# Designing a minibinder against the ATP synthase epsilon chain

The target is the ATP synthase epsilon chain from Thermotogaceae, possibly just one domain of it: MIEVEILSPTSVCWKGKTSFVLVRTVVGAMGILPRRAPIVAQLAVDYVRCVTENGEKVFATYGGYMSCDGESKITIVASVVVPAEELDPHVFKDARERAEKLMEFEKKLYKNAKVEVDVKKGK

The starting design is a 91-residue minibinder: SNIMEEISKKVSPKNTMIFAQGMIVAYLMKEEGISDDEILSYVLRFVIKKFKKENGGKLDKTFLKDLKIFERLAKRFLKNGESLGDFSLNQ

Folding the sequences together gives this model.
Amino acid sequence: MIEVEILSPTSVCWKGKTSFVLVRTVVGAMGILPRRAPIVAQLAVDYVRCVTENGEKVFATYGGYMSCDGESKITIVASVVVPAEELDPHVFKDARERAEKLMEFEKKLYKNAKVEVDVKKGK
Amino acid sequence: SNIMEEISKKVSPKNTMIFAQGMIVAYLMKEEGISDDEILSYVLRFVIKKFKKENGGKLDKTFLKDLKIFERLAKRFLKNGESLGDFSLNQ
Repeated sequence: MIEVEILSPTSVCWKGKTSFVLVRTVVGAMGILPRRAPIVAQLAVDYVRCVTENGEKVFATYGGYMSCDGESKITIVASVVVPAEELDPHVFKDARERAEKLMEFEKKLYKNAKVEVDVKKGK
Repeated sequence: SNIMEEISKKVSPKNTMIFAQGMIVAYLMKEEGISDDEILSYVLRFVIKKFKKENGGKLDKTFLKDLKIFERLAKRFLKNGESLGDFSLNQ
């Protein structure tokens, strides 16, 4: 599980445990799995999508950076955060469909990475 | 120009975050290909609803003044295709 904190200058917008995080950085989309190596990325004006045990949590962010510390903790700091729960979902259909496709693709990569690790251990 | 900076300069400090959130929604709707008229209508209702939720269902004169400022800035953003700006947390 990944611990996620989403912070703005005025509040802790959300904290939760996730199995997968999808962000859009200024250079492209990035999926974060529990074993992700340390990385810092500048976020585009877009959505952060977190898969939790209770469903998905989605936030629009502006002026954000993401830090993954390599110990399954993600901190996102952004100047403006809008929880997607406050938005009309049918207005943003295409963004959600694209994110769902990317999440499915990134989950497949996670499954394949686990298989590669198990093969190496079996040697 | 930096639309997000103009919001913080022209709108009262109490209301800056709500209108910044409205502008982010306008930007994302524009990226989805939604028409300018629909975007403007939606984000005006969005910020009014959000203010009411945070303030016991009431509007006040300060918010109404700021709303007119936000409407002008949102119209300019939508018409000119301005960027939101290069906002960084280390400013």

The site spans the target's strand residues Tyr47, Ala60 to Tyr62 and Ser79 to Val82, nearby loops bearing Val45 and Leu87, and helical residues including Glu86, Val91 and Phe92. The binder meets it mainly with helix 2, flanked by helices 1 and 3 and a loop near its C-terminus.

Every structure and binding outcome here is computed, not measured. Each candidate is made from and compared with the incumbent, the best design so far. Mutations always refer to the binder.

## p.Lys50Arg

Lys50, on the binder's helix 3, forms a salt bridge with the target's Glu86. With arginine in its place, the candidate ranks worse and is dropped. The complex can no longer be modelled with confidence, so the cause is unclear, but keeping the positive charge is evidently not enough.

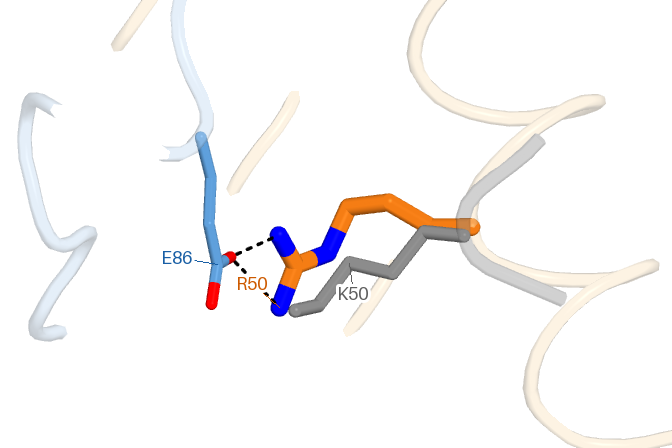
p.Lys50Arg beside target Glu86, with the old side chain in gray, the new one in orange and the target in blue. These views use one predicted model apiece and draw its polar contacts as dashes; the text goes by what most predictions agree on, which may be fewer bonds.

## p.Tyr27Glu + p.Lys50Glu + p.Leu84Phe + p.Phe87Leu

Besides Lys50's salt bridge, this set involves binder Tyr27, which rests on target Val45, and two loop residues: Leu84 against target Val45 and Tyr62, and Phe87 against Tyr62 and Ser79.

The combination is predicted to be very harmful and yields no reliable pose. Glu50 could repel target Glu86, and Glu27 would put charge beside a hydrophobic valine, but neither can be singled out.

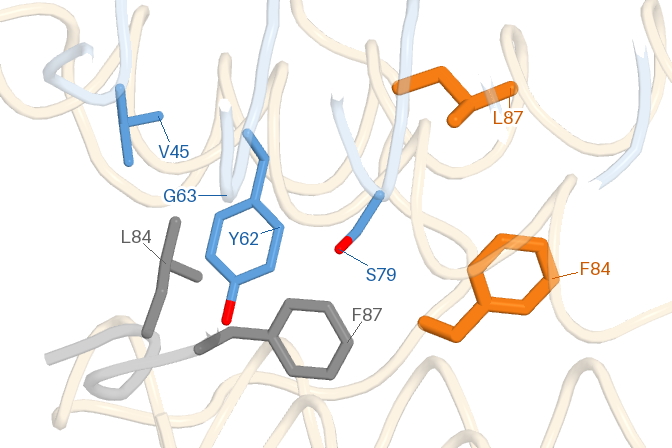
p.Phe87Leu and p.Leu84Phe laid onto the earlier pose, near target Val45, Tyr62 and Ser79.

## p.Tyr27Trp + p.Leu28Phe + p.Ile34Leu + p.Phe46Ile

Binder Tyr27 and Leu28 share target Val45, and Leu28 also meets Tyr47. The binder's Ile34 only grazes target Val91, while its Phe46 lies against Glu86 and Leu87.

Predicted affinity is much lower, and the binder's placement becomes uncertain. All the replacements are hydrophobic, so shape is a plausible problem, perhaps from enlarging two neighbours at once.

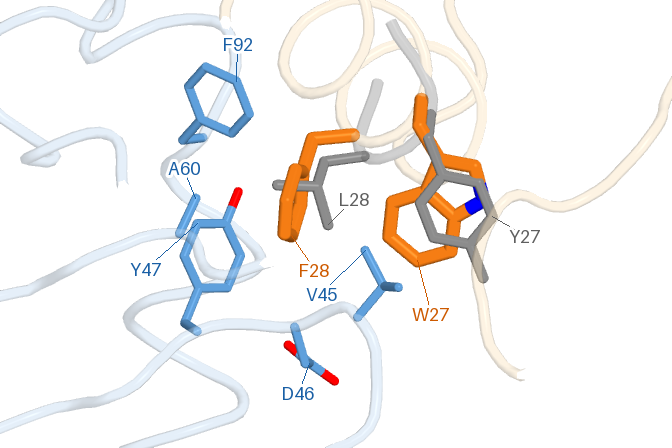
p.Leu28Phe and p.Tyr27Trp near target Val45, Tyr47 and Phe92.

## p.Met4Ser + p.Gln21Asn + p.Leu28Tyr + p.Leu84Arg

Binder Met4 and Leu84 both touch target Tyr62, and Leu28 covers Val45 and Tyr47. The binder's Gln21 lies over target Val80 and Val82 and hydrogen-bonds to the Val81 backbone.

This candidate ranks far worse, with no trustworthy model of the complex. The shorter asparagine may miss the backbone, and serine and arginine may cover Tyr62 poorly, though their effects cannot be separated.

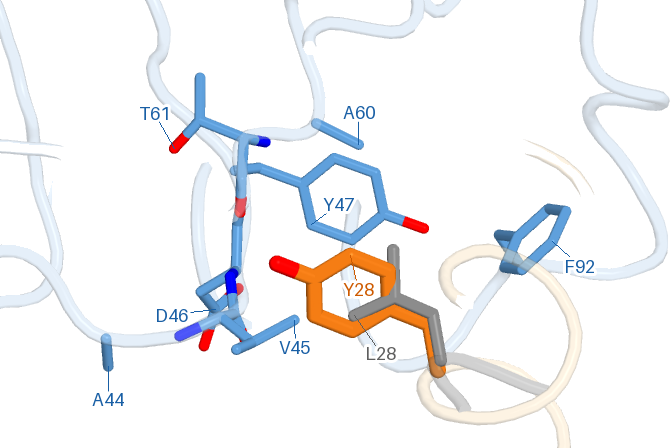
p.Leu28Tyr laid onto the earlier pose, among target Val45, Tyr47 and Phe92.

## p.Leu28Ile

Here binder Leu28, against target Val45 and Tyr47, alone becomes its isomer. The swap is expected to hurt badly, and the pose is unresolved. Isoleucine branches closer to the backbone, which may spoil the fit or strain helix 2.

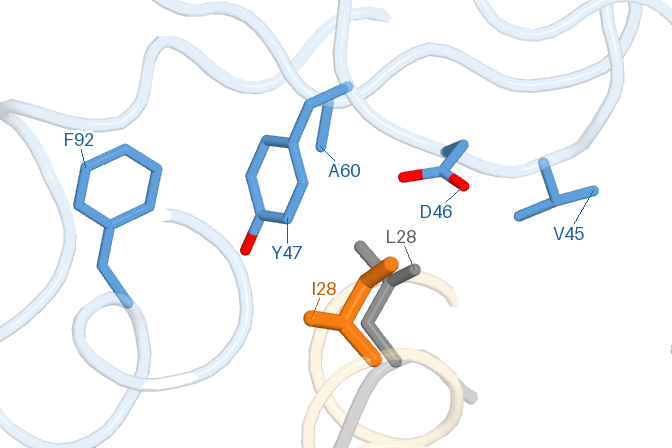
p.Leu28Ile beside target Val45 and Tyr47.

## p.Val25Phe

Val25, in the middle of the binder's helix 2, touches target Leu87. Phenylalanine here ranks far below the incumbent. There is no dependable pose to inspect, but a ring may simply be too large for the space a valine fills.

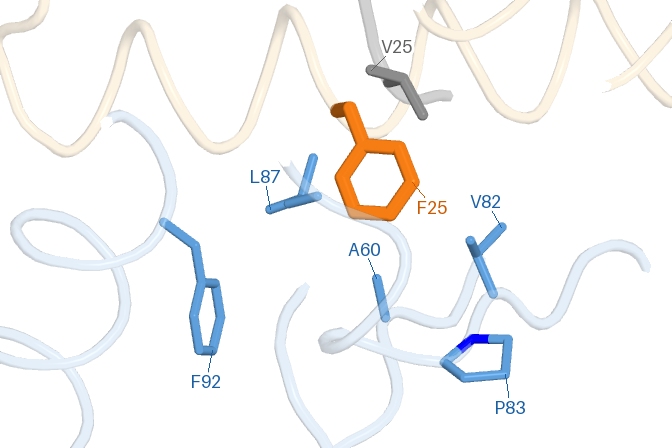
p.Val25Phe near target Val82, Leu87 and Phe92.

## p.Tyr27Val

The ring of binder Tyr27 leans on target Val45. Shrinking it to valine is predicted to be harmful and leaves the binding mode in doubt. Valine may fall short of its partner, and it is also a weak helix former.

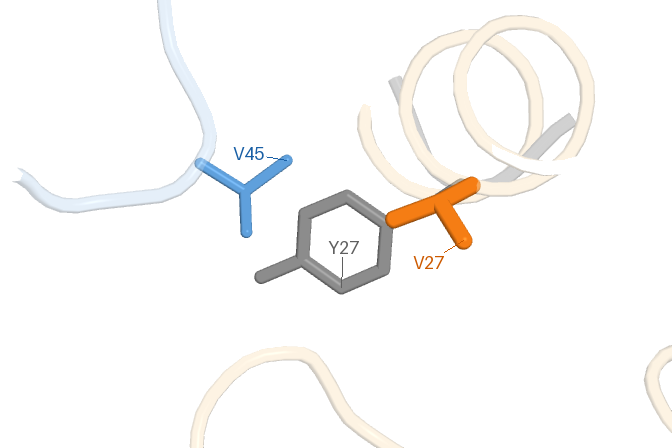
p.Tyr27Val beside target Val45.

## p.Glu32Phe

Glu32, at the end of the binder's helix 2, touches target Phe92, Asp94 and Ala95. It hydrogen-bonds to the Ala95 backbone, but its charge sits close to the like charge of Asp94.

The candidate ranks worse. Phe32 settles against target Ala95 and Arg98, and binder Phe46 loses target Leu87. Relieving the repulsion apparently does not repay the lost hydrogen bond and packing.

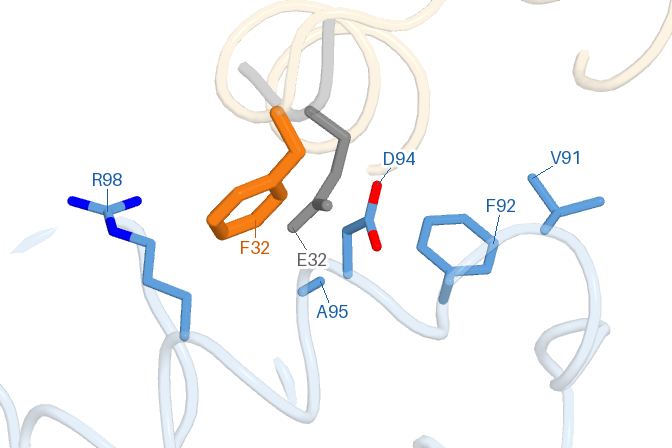
p.Glu32Phe near target Phe92, Asp94, Ala95 and Arg98.

## p.Ile34Lys

Ile34 sits in the loop after the binder's helix 2, only brushing target Val91. With lysine, predicted affinity is much higher, and this candidate becomes the incumbent.

Lys34 hydrogen-bonds to the Val91 backbone, while binder Glu32 no longer presses against target Asp94. A long, flexible donor probably suits this edge of the site, reaching a backbone carbonyl that isoleucine cannot use.

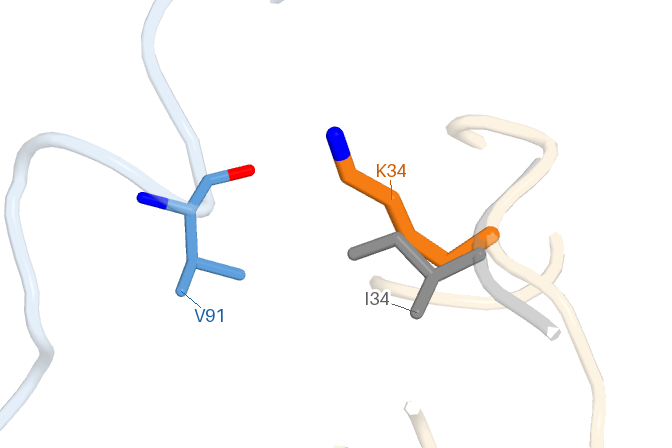
p.Ile34Lys beside target Val91.

## p.Ile24Leu

On helix 2, binder Ile24 contacts target Tyr62 and Val80. The mutation is expected to help and is carried forward.

Leu24 keeps those partners and adds target Ala60 and Thr61. Binder Val25 gains target Val82, although Leu84 loses Val45. Branching farther from the backbone seems to let leucine fill more of the strand surface.

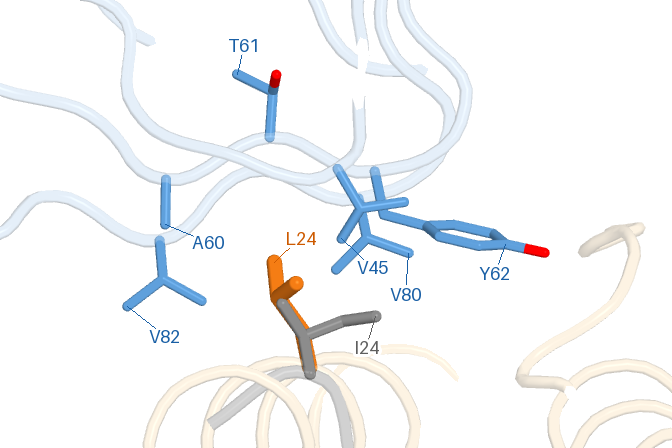
p.Ile24Leu against target Ala60, Thr61, Tyr62 and Val80.

## p.Met17Tyr + p.Leu24Tyr + p.Lys34Asn + p.Phe46Arg

In the incumbent, binder Met17 touches target Pro9 and Val80, and Leu24 spans Ala60 to Tyr62 and Val80. Binder Lys34 bonds to the target's Val91 backbone, and Phe46 rests on Glu86. Together, the mutations rank far worse.

The new contacts look attractive: Tyr17 and Tyr24 hydrogen-bond to the backbones of target Val81 and Thr61, respectively, and Arg46 forms a salt bridge with Glu86. However, Asn34 hardly reaches Val91, and binder Ala20, Leu28 and Asp86 lose their holds on target Val80, Tyr47 and Tyr62. Those losses may outweigh the additions.

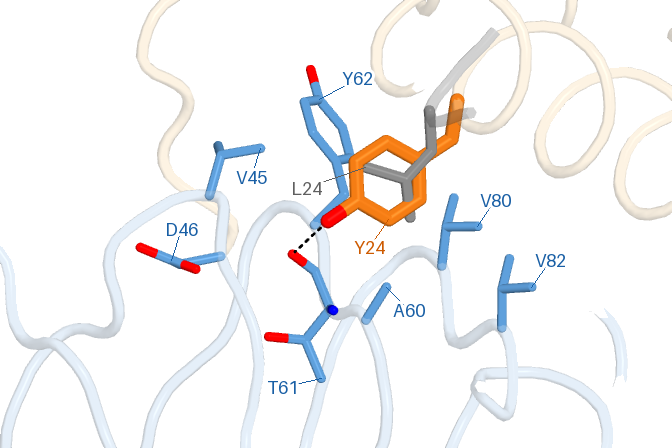
p.Leu24Tyr near target Val45, Thr61, Tyr62 and Val80.

## p.Glu5Lys + p.Leu44Lys + p.Thr62Lys + p.Ser83Glu

These binder positions lie in helices 1, 3 and 4 and a loop, and none makes lasting contact with the target. The set is predicted to be helpful, so the incumbent takes on all four.

The new side chains also stay off the target, though binder Tyr42 gains target Phe92. The contacts offer little explanation; an indirect effect through surface charge or the binder's fold is possible.

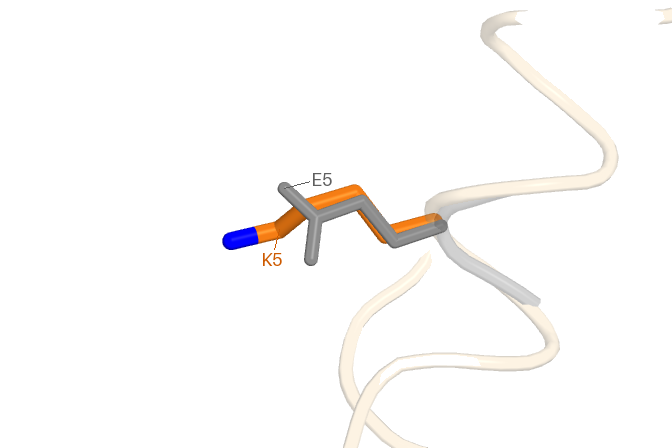
p.Glu5Lys, with no target residue close enough to draw.

## p.Leu84Ala

Binder Leu84 now touches just Tyr62 on the target. Trimming it to alanine is predicted to be harmless but no improvement, so the incumbent stays.

Ala84 leaves the target, binder Gly85 loses its backbone hydrogen bond to Tyr62, and Phe87 comes off Ser79 and Val80. Binder Asn2 gains a hydrogen bond to Tyr62. This loop appears to have some freedom.

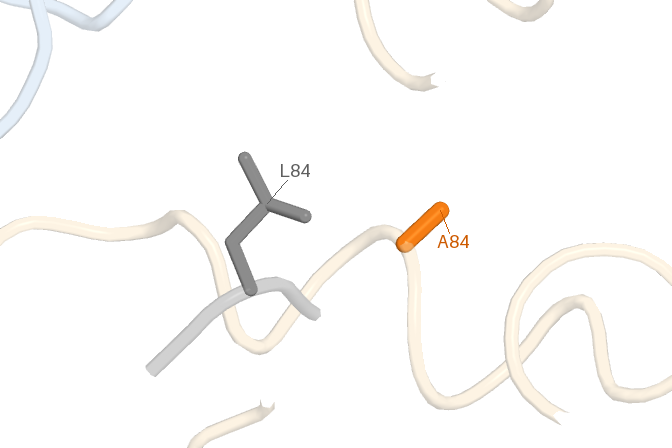
p.Leu84Ala, with the old binder laid onto the new pose and no target residue close enough to draw.

## p.Leu24Trp + p.Tyr27Ser + p.Leu28Ile + p.Glu32Gln

All four positions are on the binder's helix 2. Leu24 covers the patch around target Tyr62, Tyr27 meets Val45, Leu28 meets Tyr47, and Glu32 touches Ala95 while forming a salt bridge with Arg98.

Predicted affinity falls steeply, and no convincing pose emerges. p.Leu28Ile alone was very damaging in the starting design and may contribute, but the set also adds bulk at 24 and removes a ring and a charge.

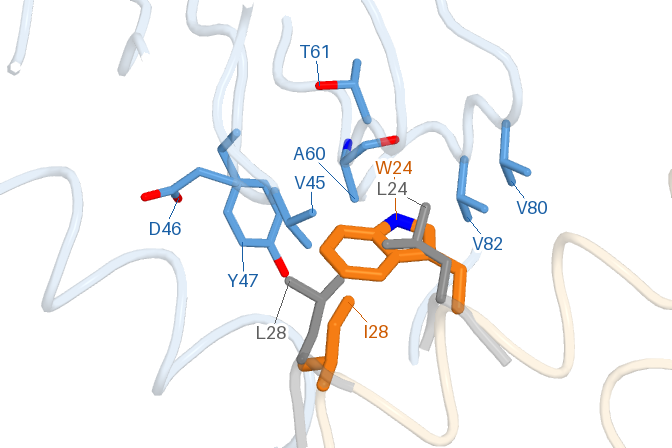
p.Leu24Trp and p.Leu28Ile near target Val45, Tyr47 and Val80.

## p.Phe87His

Phe87, in the binder's C-terminal loop, lies against target Tyr62, Ser79 and Val80. Histidine ranks about level with it and is not adopted.

His87 merely skims target Gln42, while binder Gly85 loses its bond to Tyr62 and Leu89 leaves Pro9. Again, the loop's contacts seem individually dispensable.

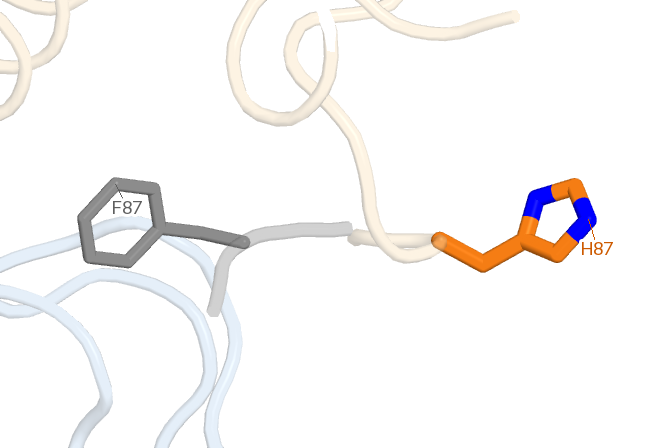
p.Phe87His, with the old binder laid onto the new pose and no target residue close enough to draw.

## p.Leu24Tyr

This time binder Leu24, over target Ala60, Thr61, Tyr62 and Val80, becomes tyrosine on its own. The mutation is expected to hurt, and leucine stays.

Tyr24 adds target Val45 and a hydrogen bond to the Thr61 backbone. Binder Met17 and Ala20 lose target Val80, and Leu28 trades Tyr47 for Phe92, suggesting that helix 2 shifts to make room.

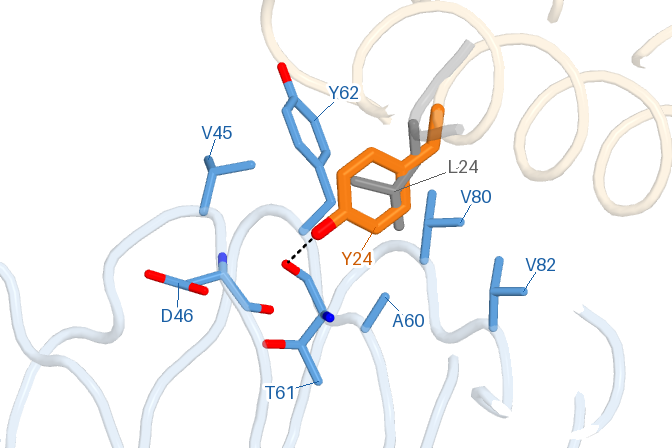
p.Leu24Tyr alone, near target Val45, Thr61, Tyr62 and Val80.

## p.Leu24Phe

The same binder leucine, on the same strand patch, now becomes phenylalanine. Predicted affinity is essentially unchanged, and the incumbent holds.

Phe24 reaches target Val45 and causes the same neighbouring gains and losses as tyrosine, without the hydrogen bond. The rearrangement alone therefore cannot explain tyrosine's result. Burying its hydroxyl probably costs more than the bond returns.

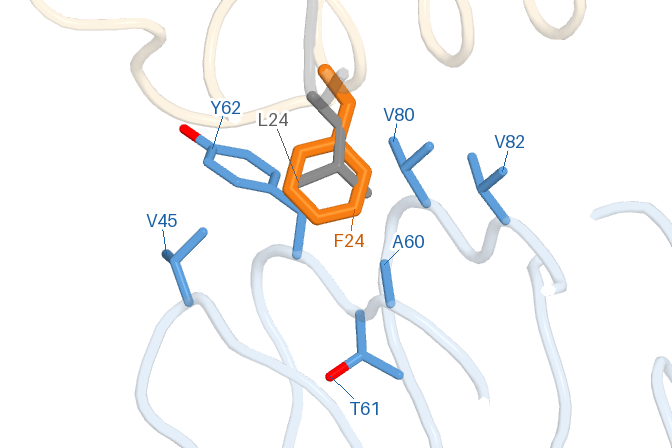
p.Leu24Phe near target Val45, Thr61, Tyr62 and Val80.

## p.Tyr42Asp

Tyr42, on the binder's helix 3, hydrogen-bonds to the target's Asp88 backbone and nestles against Asp88, Val91 and Phe92. With aspartate, the candidate ranks worse and is set aside.

Asp42 finds a hydrogen bond to target His90 but brings negative charge close to Asp88. Binder Lys34 loses its Val91 bond, Met29 loses Phe92, and Glu32 loses Ala95. Phe46 and Leu84 regain target Leu87 and Val45, respectively, but repulsion and the missing ring likely matter more.

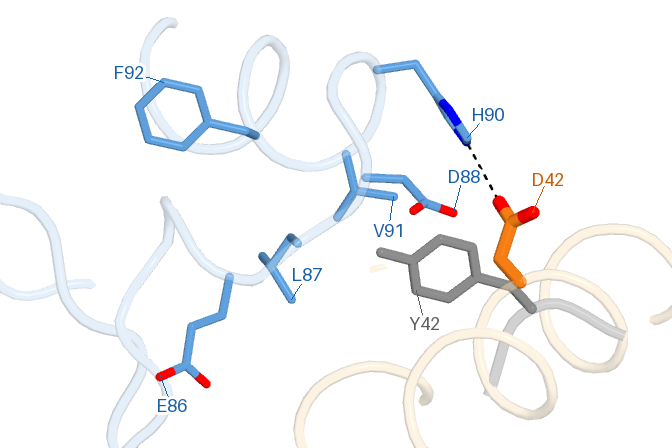
p.Tyr42Asp near target Asp88, His90, Val91 and Phe92.

## The final design

The best design overall carries p.Glu5Lys + p.Ile24Leu + p.Ile34Lys + p.Leu44Lys + p.Thr62Lys + p.Ser83Glu. It ranks far better than the start, and its interface is predicted with confidence.

Its sequence is: SNIMKEISKKVSPKNTMIFAQGMLVAYLMKEEGKSDDEILSYVKRFVIKKFKKENGGKLDKKFLKDLKIFERLAKRFLKNGEELGDFSLNQ

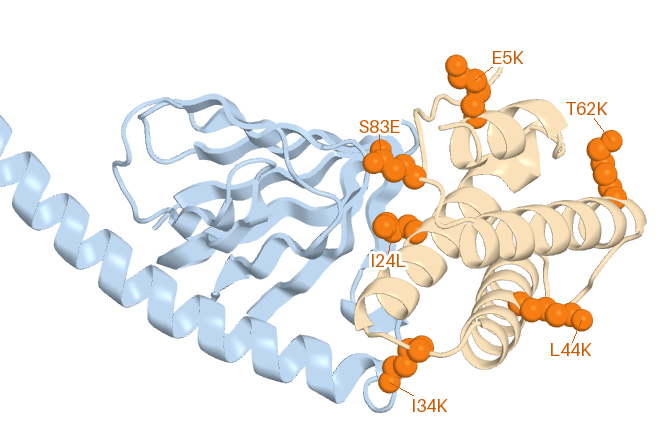
The final complex, with the target in pale blue, the binder in pale orange and side chains that differ from the start as orange spheres.

## What this target wants

The predictions favor a closely fitted hydrophobic helix across the target's strands. On the binder, that means leucine at 24, with phenylalanine tolerated, a small valine at 25, tyrosine at 27 and leucine at 28. Gln21 keeps a hydrogen bond to the target's Val81 backbone, though it is never tested alone.

Around the target's helical region, they favor polar partners with enough reach: binder Lys34 for the Val91 backbone, Tyr42 for the Asp88 backbone, Glu32 for Arg98 and Lys50 for Glu86. Binder loop positions 84 and 87 look more forgiving.

The predictions argue against isoleucine at binder position 28, a ring at 25 or 32, valine at 27, tyrosine at 24, arginine at 50 and an acid at 42. Here, an extra hydrogen bond or a similar-looking side chain is no guarantee of higher predicted affinity.